Minibinder substitutions against a cyclic nucleotide-binding domain-containing protein from Betaproteobacteria

Target sequence: MNERDIDRFVKLIYAAPLGDYIGRNGAEMLVGCLSDEPVVTLKKGELLYRKGDLAENFFIVIDGHLARLREGDTPGKESIVHVLAKGDLVGEINFFDGTPRSLTVRALEDASLLRFEEAHVKPMLMQNPQIMYDFMRAVIKRVNHVATVIAEQEMELQQYILNAGRQRR

Starting binder sequence: MINKFAYNSIKLIVEAGISVDEIEEFFEKNEEFKIKYPIYVDDDAIRYLRNFLDAAREVKKERQ

Predicted starting complex, target first:
């Protein structure tokens, strides 16, 4: 991985919400954990991972959009839990607690992601407790943000349904 | 019962000088959000919060 890629990825992480917590030093330490070919590319419709897969890595979206998917009550039907965009963490919770992937993640369009491997990241975090704590805080704040966005979208949909029902009457 | 990674992580964080009371308070405040929006928070998020909050409480007990 060359110096231009290092600088680009540090900027990506630092500009993302995670960077607000771990700072530039934390972003640099994370980039230091990357493999030689850390970029994963997906074509529209391809899976990043499936429910049940081992969670030995997490990702940050470089470009494109992906969806976290839950199987519906109808076999073969998936519903979008939420949409992931540039700068978003993907799969970070299963990474931290060592549990299998709870949801499938699929590219909604051509996408690229920065891959972080457990074998490199966890030792760095254990040697840098302040960065580890900052990262843990960032994860929970992201969870709260995602839940808020979903709740607001649900409220907007309910208002739309109520207005449509009134007009039919 | 206690998630091993969460416990070891909190223990190292506290040993590095970060207040266990502040850690517990942070996770407790964010647990209240889960109670308010339970249908919008996925199971991973719930487990994550509980693992680290339980770990913080266990480390706090050990230091008392």
């Amino acid at each position: 991985m060359n110096e231009r890629d290092i600088d680009r990825f540090v900027k990506l992480i630092y500009a993302a919400p995670l960077g607000d917590y771990i700072g530039r030093n934390g972003a640099e330490m994370l980039v230091g954990c990357l493999s030689d070919e850390p970029v994963v590319t997906l074509k529209k419709g391809e899976l990043l991972y499936r429910k049940g897969d081992l969670a030995e890595n997490f990702f940050i979206v470089i470009d494109g959009h992906l969806a976290r998917l839950r199987e519906g009550d109808t076999p073969g039907k998936e519903s979008i839990v939420h949409v992931l965009a540039k700068g978003d963490l993907v799969g970070e919770i299963n990474f931290f607690d060592g549990t299998p992937r709870s949801l499938t993640v699929r590219a909604l369009e051509d996408a690229s992601l920065l891959r972080f491997e457990e074998a490199h990241v966890k030792p760095m975090l254990m040697q840098n407790p302040q960065i580890m704590y900052d990262f843990m805080r960032a994860v929970i704040k992201r969870v709260n943000h995602v839940a808020t966005v979903i709740a607001e979208q649900e409220m907007e949909l309910q208002q739309y349904i109520l207005n449509a029902g009134r007009q039919r009457r | 019962m206690i998630n091993k990674f969460a416990y070891n992580s909190i223990k190292l964080i506290v040993e590095a000088g970060i207040s266990v009371d502040e850690i517990e308070e942070f996770f407790e405040k964010n647990e209240e959000f889960k109670i308010k929006y339970p249908i919008y928070v996925d199971d991973d998020a719930i487990r994550y919060l509980r693992n680290f909050l339980d770990a913080a409480r266990e480390v706090k007990k050990e230091r008392q």

All structures and outcomes below came from computation, and none was measured in an experiment.

Candidate 1. N3A and E22M were made in the starting binder, which served as the first template (the best design so far). N3, in a loop, had only grazed target D97, and E22, in helix 2, had only grazed target Y133. The candidate ranked far worse and was dropped. It could not be placed on the target with confidence, a result that such marginal contacts did not explain.

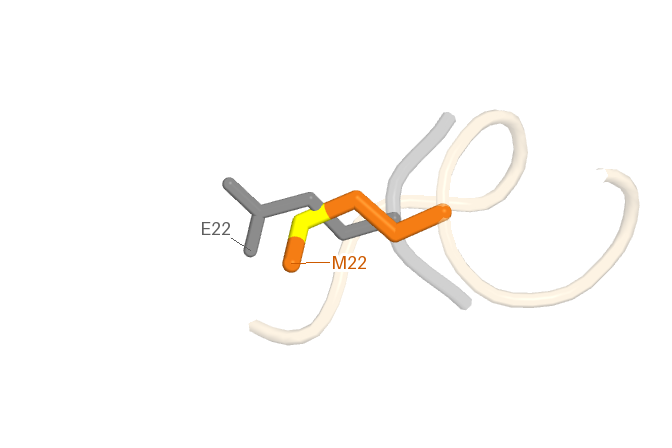
E22M overlaid on the template's pose, with the old side chain in gray, the new one in orange, and no target residue (blue in these close-ups) near enough to draw. The close-ups each come from a single predicted structure, whose polar contacts are dashed; only those that persist from model to model count as bonds in the text.

Candidate 2. S9V changed a helix 1 serine that lay against target M132, and N30L changed a helix 2 asparagine that touched target I140 and hydrogen-bonded to target N144. Predicted affinity fell steeply, so neither was kept. No reliable pose emerged. Branched valine may have crowded position 9, and leucine could not have made the asparagine's side-chain hydrogen bond, but the two effects were not separated.

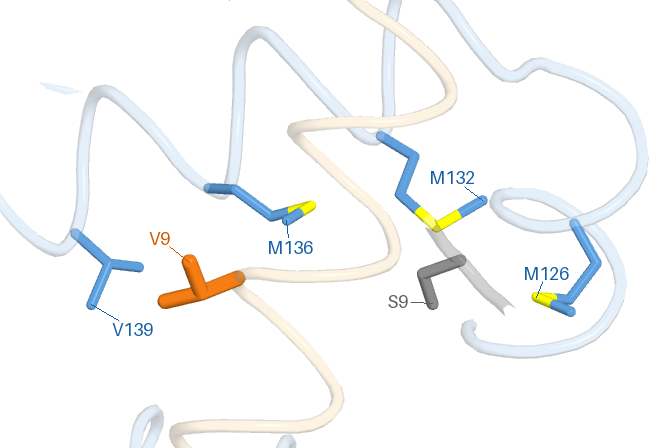
S9V overlaid on the template's pose, with target M126, M132, M136 and V139.

Candidate 3. S19P altered the loop between binder helices 1 and 2, where the serine had no stable contact with the target. This design ranked better and became the template. The proline had no stable contact either. Its ring restricts the backbone, so it may have steadied the loop next to binder I18, which lay against target Q130 and Y133 in the starting complex.

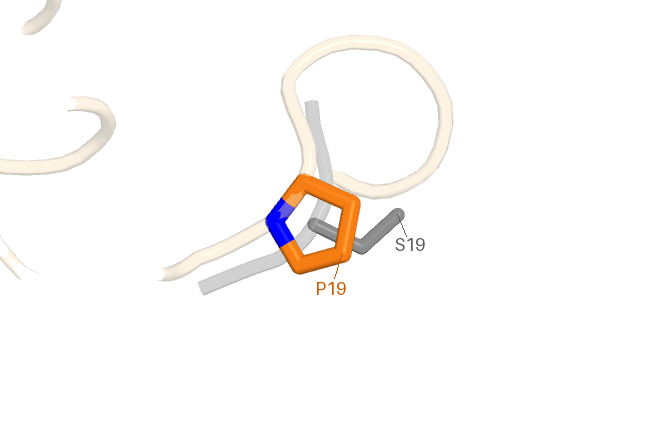
S19P, with no target residue near enough to draw.

Candidate 4. F27Y added a hydroxyl to a helix 2 ring that rested on target M136 and I140. Predicted affinity decreased, and F27 was retained. The tyrosine made no lasting target contact in this model. A polar group was probably a poor match for these nonpolar side chains.

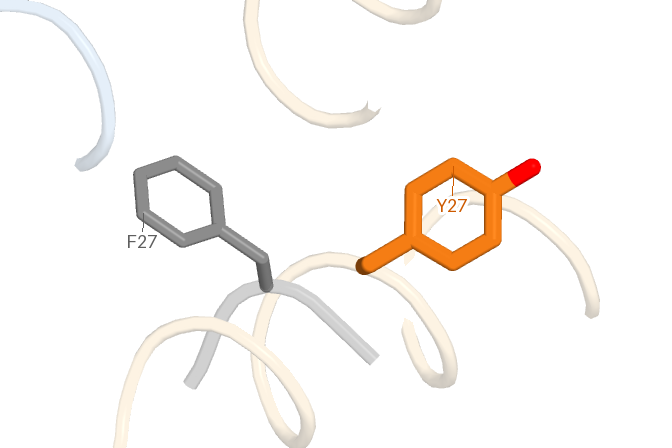
F27Y with the old binder overlaid on the new pose and no target residue near enough to draw.

Candidate 5. S9R put a long, charged side chain in place of the helix 1 serine beside target M132. The result was far inferior by the score and was discarded. The complex had no trustworthy pose. Arginine was probably too bulky for the site, and its charge would have been costly to bury against methionine.

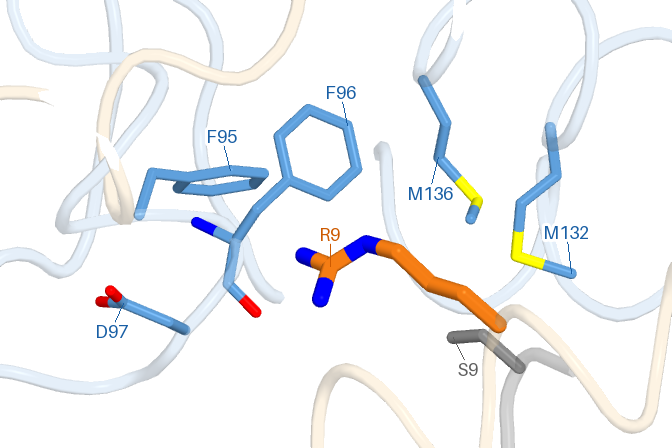
S9R overlaid on the template's pose, with target F95, F96, D97, M132 and M136.

Candidate 6. I13L exchanged one isomer for another in helix 1, where the isoleucine nestled among target P129, M132, Y133 and M136. Predicted affinity was lower, and the template kept I13. Leucine reached the same residues, so the contacts alone did not account for the loss. Its different branching may have fitted the surface less closely.

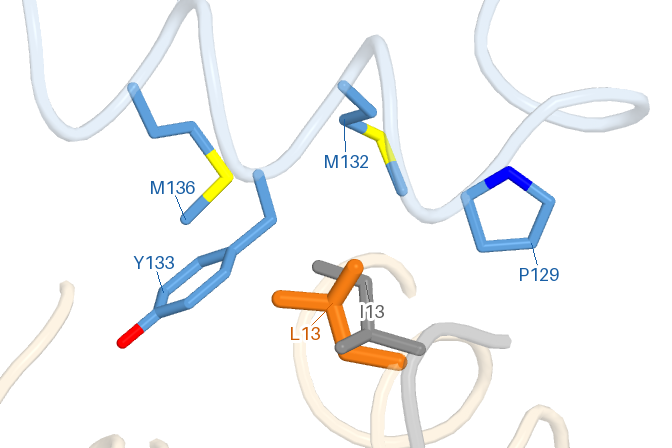
I13L with target P129, M132, Y133 and M136.

Candidate 7. N30V and Y48V introduced valine into helices 2 and 3. N30 had touched target I140, while Y48 had covered target I93, F96, V139 and I140 and hydrogen-bonded to the backbone of M136. The pair ranked far worse and was set aside. V30 still met I140, but V48 reached only target I93 and D97. Binder N3 also lost a hydrogen bond to the target D97 backbone, and binder Y37 and D44 lost contact with target A151 and I93, respectively. Valine was plausibly too short to fill the tyrosine's place, although N30V may have contributed.

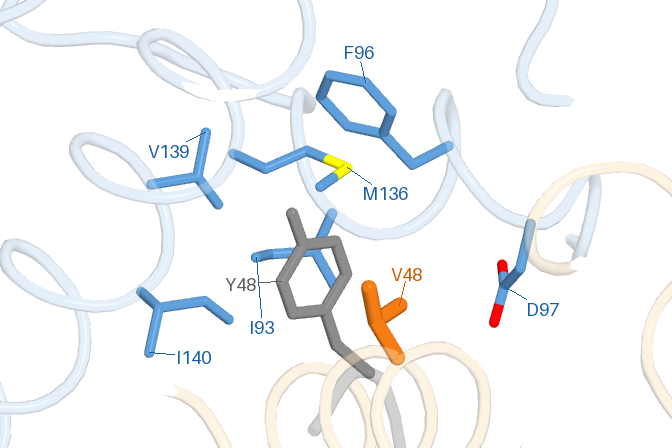
Y48V with target I93, F96, D97, M136, V139 and I140.

Candidate 8. I10V shortened a helix 1 residue that just brushed target M136. It came with R47L in helix 3, where the arginine formed a salt bridge with target D97 and both touched and hydrogen-bonded to target T99. Predicted affinity fell sharply, leaving the template as it was. V10 had no stable target contact, and L47 merely skimmed T99. Loss of the charge pair and hydrogen bond was the likelier cause, though R47L was not tested alone.

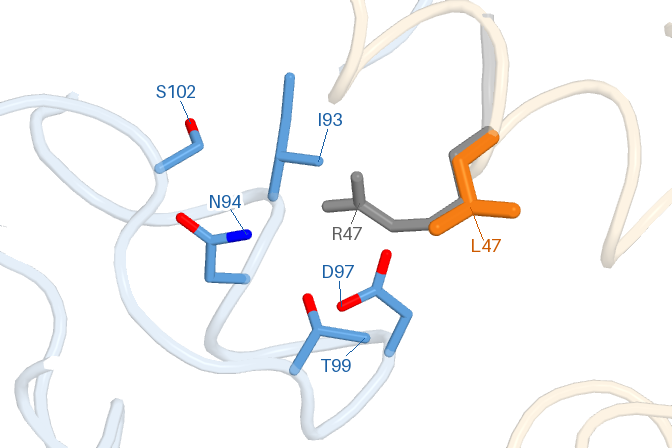
R47L with target I93, N94, D97, T99 and S102.

Candidate 9. F27Y returned together with F33Q, both in helix 2. In the template, F27 lay on target M136 and I140, and F33 lightly touched target N144. The combination was inferior by the score and was not adopted. This time Y27 kept both contacts, while Q33 remained at the fringe of N144. Tyrosine had therefore fared worse with or without those contacts, which suggested a cost from the hydroxyl itself. The effect of F33Q remained unclear.

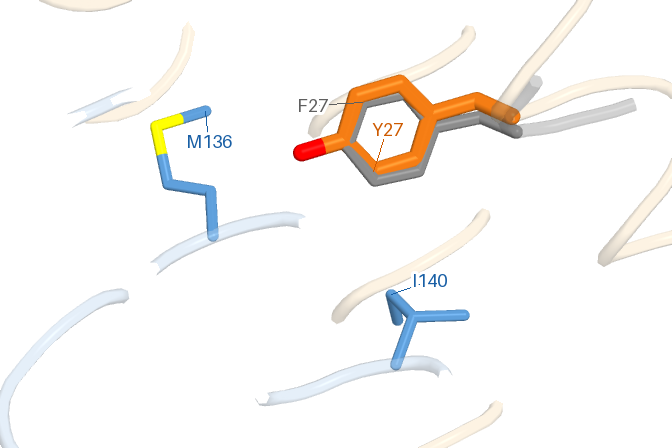
F27Y with target M136 and I140.

Candidate 10. F33L alone replaced the helix 2 ring that had slight contact with target N144. Predicted affinity decreased, so F33 stayed. Leucine actually settled against target N144 and A147, and the contacts thus offered no explanation. The larger ring may have supported the binder's own fold better.

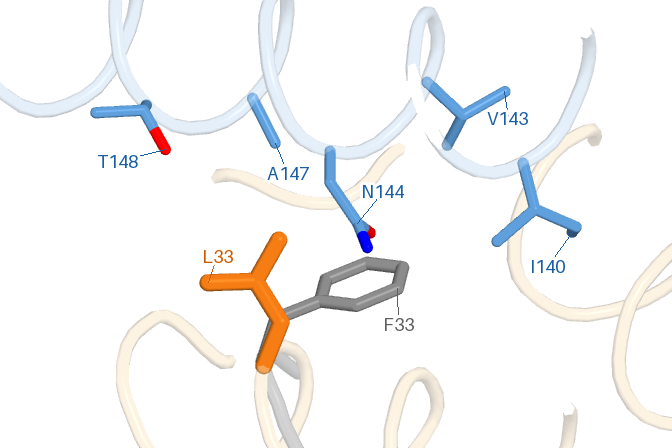
F33L with target I140, V143, N144, A147 and T148.

Candidate 11. F26Q removed a helix 2 ring that spanned target R137, I140 and K141. D44I removed a helix 3 aspartate that formed a salt bridge with target R68, hydrogen-bonded to target S102 and touched target I93. The candidate ranked much worse and was rejected. Q26 kept I140 and gained a hydrogen bond to target N144, while I44 made only packing contacts with I93 and S102. Binder I18 newly met target P129, and binder P19 and V20 engaged target Y133, but binder F27 lost target M136 and I140, and binder Y40 lost target A151. The gains apparently could not replace the aromatic packing and the charge pair.

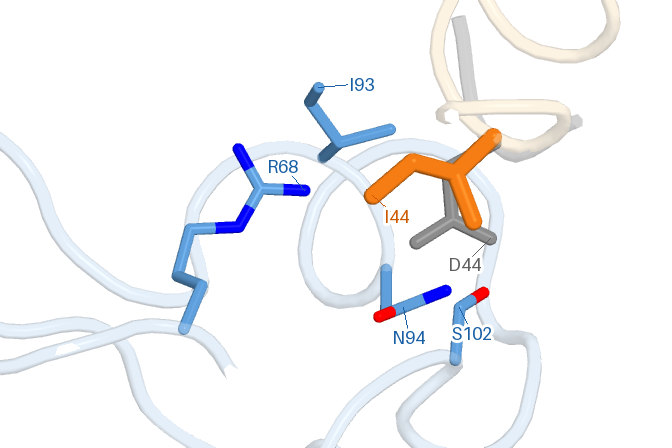
D44I with target R68, I93, N94 and S102.

Candidate 12. D42R reversed the charge of a loop residue salt-bridged to target R68. Y48I replaced the helix 3 tyrosine that contacted target I93, F96, V139, I140 and the M136 backbone. Predicted affinity was essentially unchanged, and the template stood. R42 had no stable target partner, while I48 held on to F96 and I140. Binder N30, Y37 and P38 gained contacts with target K141, A147 and A151, respectively, whereas binder Y40 lost target A151 and E154, and binder A45 lost target V143. These shifts may have balanced out. Unlike valine in candidate 7, isoleucine still reached F96 and I140, but the accompanying substitutions differed, limiting the comparison.

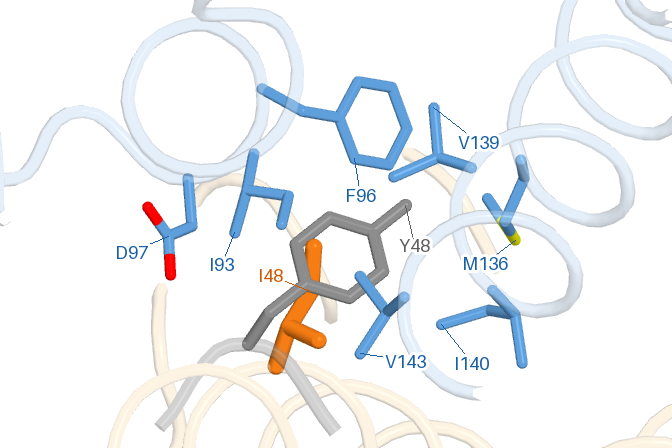
Y48I with target I93, F96, D97, M136, V139, I140 and V143.

Candidate 13. S9A removed the hydroxyl from the helix 1 serine next to target M132. It ranked about level with the template, which kept its serine. Alanine preserved the M132 contact. Taken with the valine and arginine candidates, this suggested that small size mattered more here than the hydroxyl.

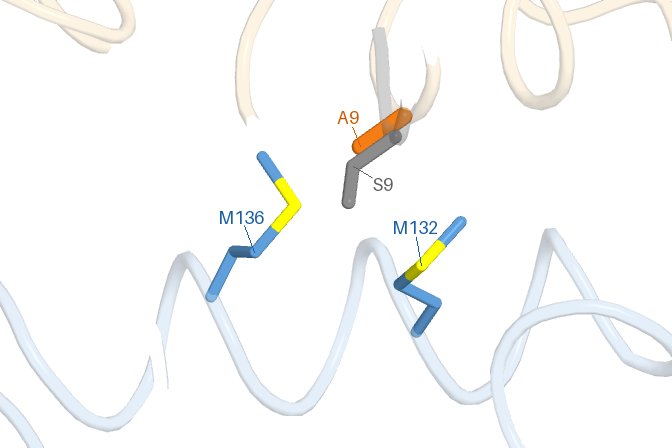
S9A with target M132 and M136.

Candidate 14. L12I changed a helix 1 leucine lying on target M126 and M132, and F52L changed a helix 3 phenylalanine lying on target M136. Predicted affinity rose, and both substitutions entered the template. I12 contacted target M126 and P129, L52 reached target F96 as well as M136, and binder I10 now rested on M136 too. The reshaped side chains may have let both helices sit more snugly on this methionine-rich surface, though neither substitution could be credited individually.

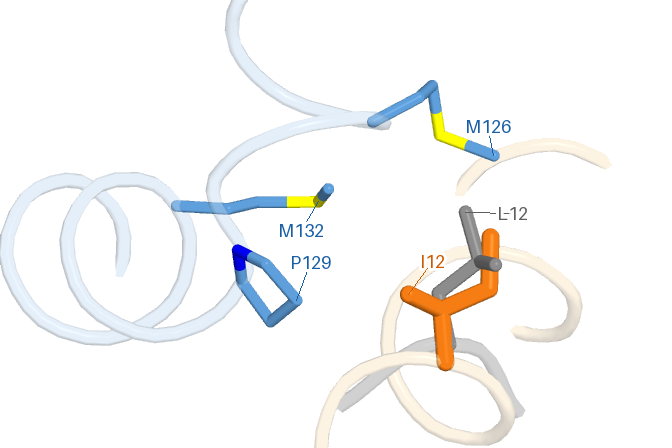
L12I with target M126, P129 and M132.

Candidate 15. F5Y added a hydroxyl to a helix 1 ring that touched target F96, K122 and M126, while I39E placed a charge at a loop position with no stable target contact. The design was superior by the score and took over as template. Y5 lay against target D97 and G98 instead, and E39 still had no stable partner. Binder N30 gained a hydrogen bond to target K141, and binder L52 reached target I140. Binder I13, D44 and Y48 lost target P129, I93 and F96, respectively. Tyrosine may have suited its more polar surroundings, or glutamate may have suited an exposed loop, but the mixed changes did not settle the cause.

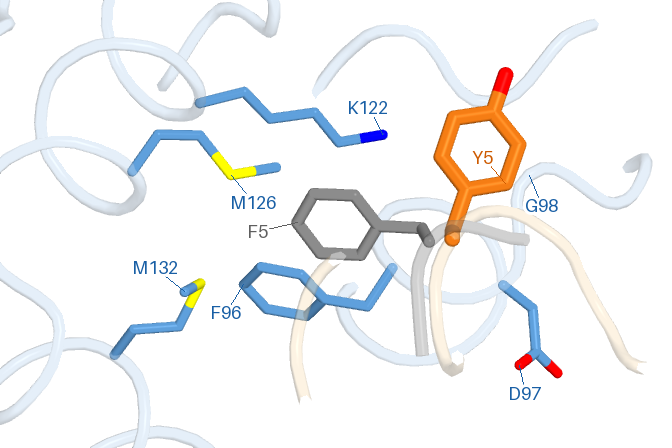
F5Y with target F96, D97, G98, K122, M126 and M132.

Candidate 16. E31H and K34Q replaced two charged helix 2 residues, neither in stable contact with the target. Predicted affinity increased, and both were carried forward. H31 made no stable contact, but Q34 rested against target N144 and hydrogen-bonded to it. Binder N30 switched its hydrogen bond from target K141 to N144, and binder I13 regained target P129, while binder F27 and Y37 lost target M136 and T148, respectively. Amides can both donate and accept hydrogen bonds, so pairing with N144 was a plausible source of the gain, although a role for H31 was not excluded.

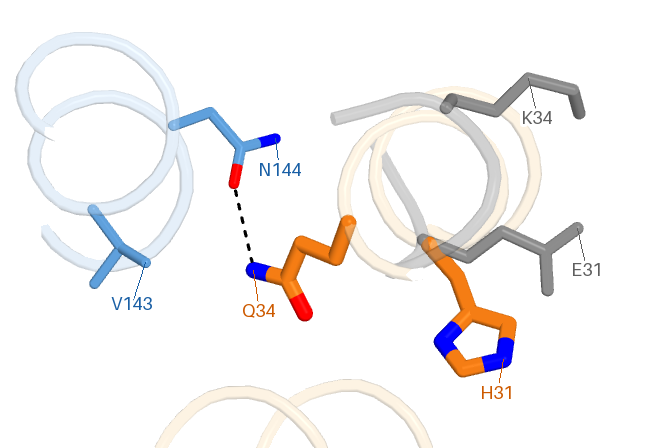
K34Q and E31H with the old binder overlaid on the new pose, showing target V143 and N144.

Candidate 16 was the best design overall. It carried F5Y, L12I, S19P, E31H, K34Q, I39E and F52L, had a confidently modelled interface, and ranked far better than the starting binder.

Final binder sequence: MINKYAYNSIKIIVEAGIPVDEIEEFFEKNHEFQIKYPEYVDDDAIRYLRNLLDAAREVKKERQ

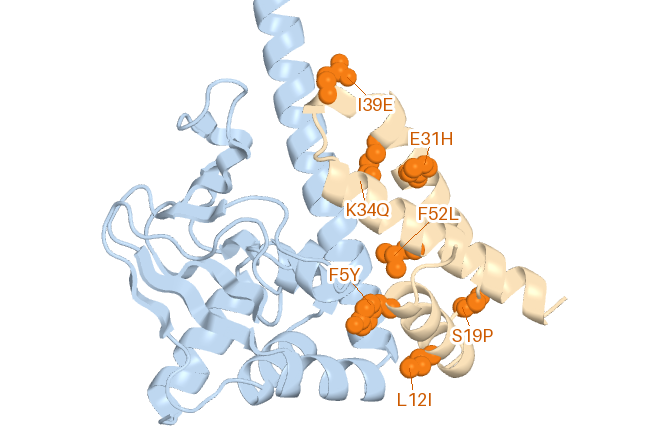
The whole final complex, with the target in pale blue, the binder in pale orange and the side chains that differ from the start as orange spheres.

The predictions favored close nonpolar packing on the target surface running from M126 and P129 through M132, Y133 and M136 to I140. On the binder, this meant a small residue at 9, isoleucine at 13, phenylalanine at 26 and 27, and the I12 and L52 pair. Position 48 appeared to need a sizeable hydrophobic side chain, tyrosine or perhaps isoleucine. Farther along, phenylalanine was preferred to leucine at binder position 33, and binder Y40 covered target A147, I150, A151 and E154.

Around that core, the favored designs matched polar groups: binder N30 and Q34 with target N144, binder R47 with target D97, and binder D44 with target S102. The salt bridge from binder D42 to target R68 appeared less essential. Proline at 19 helped without a stable target contact. The predictions argued against arginine at 9, leucine at 13 and tyrosine at 27. On the weaker evidence of paired substitutions, they also disfavored valine at 9 or 48, glutamine at 26, and nonpolar replacements at 30, 44 or 47.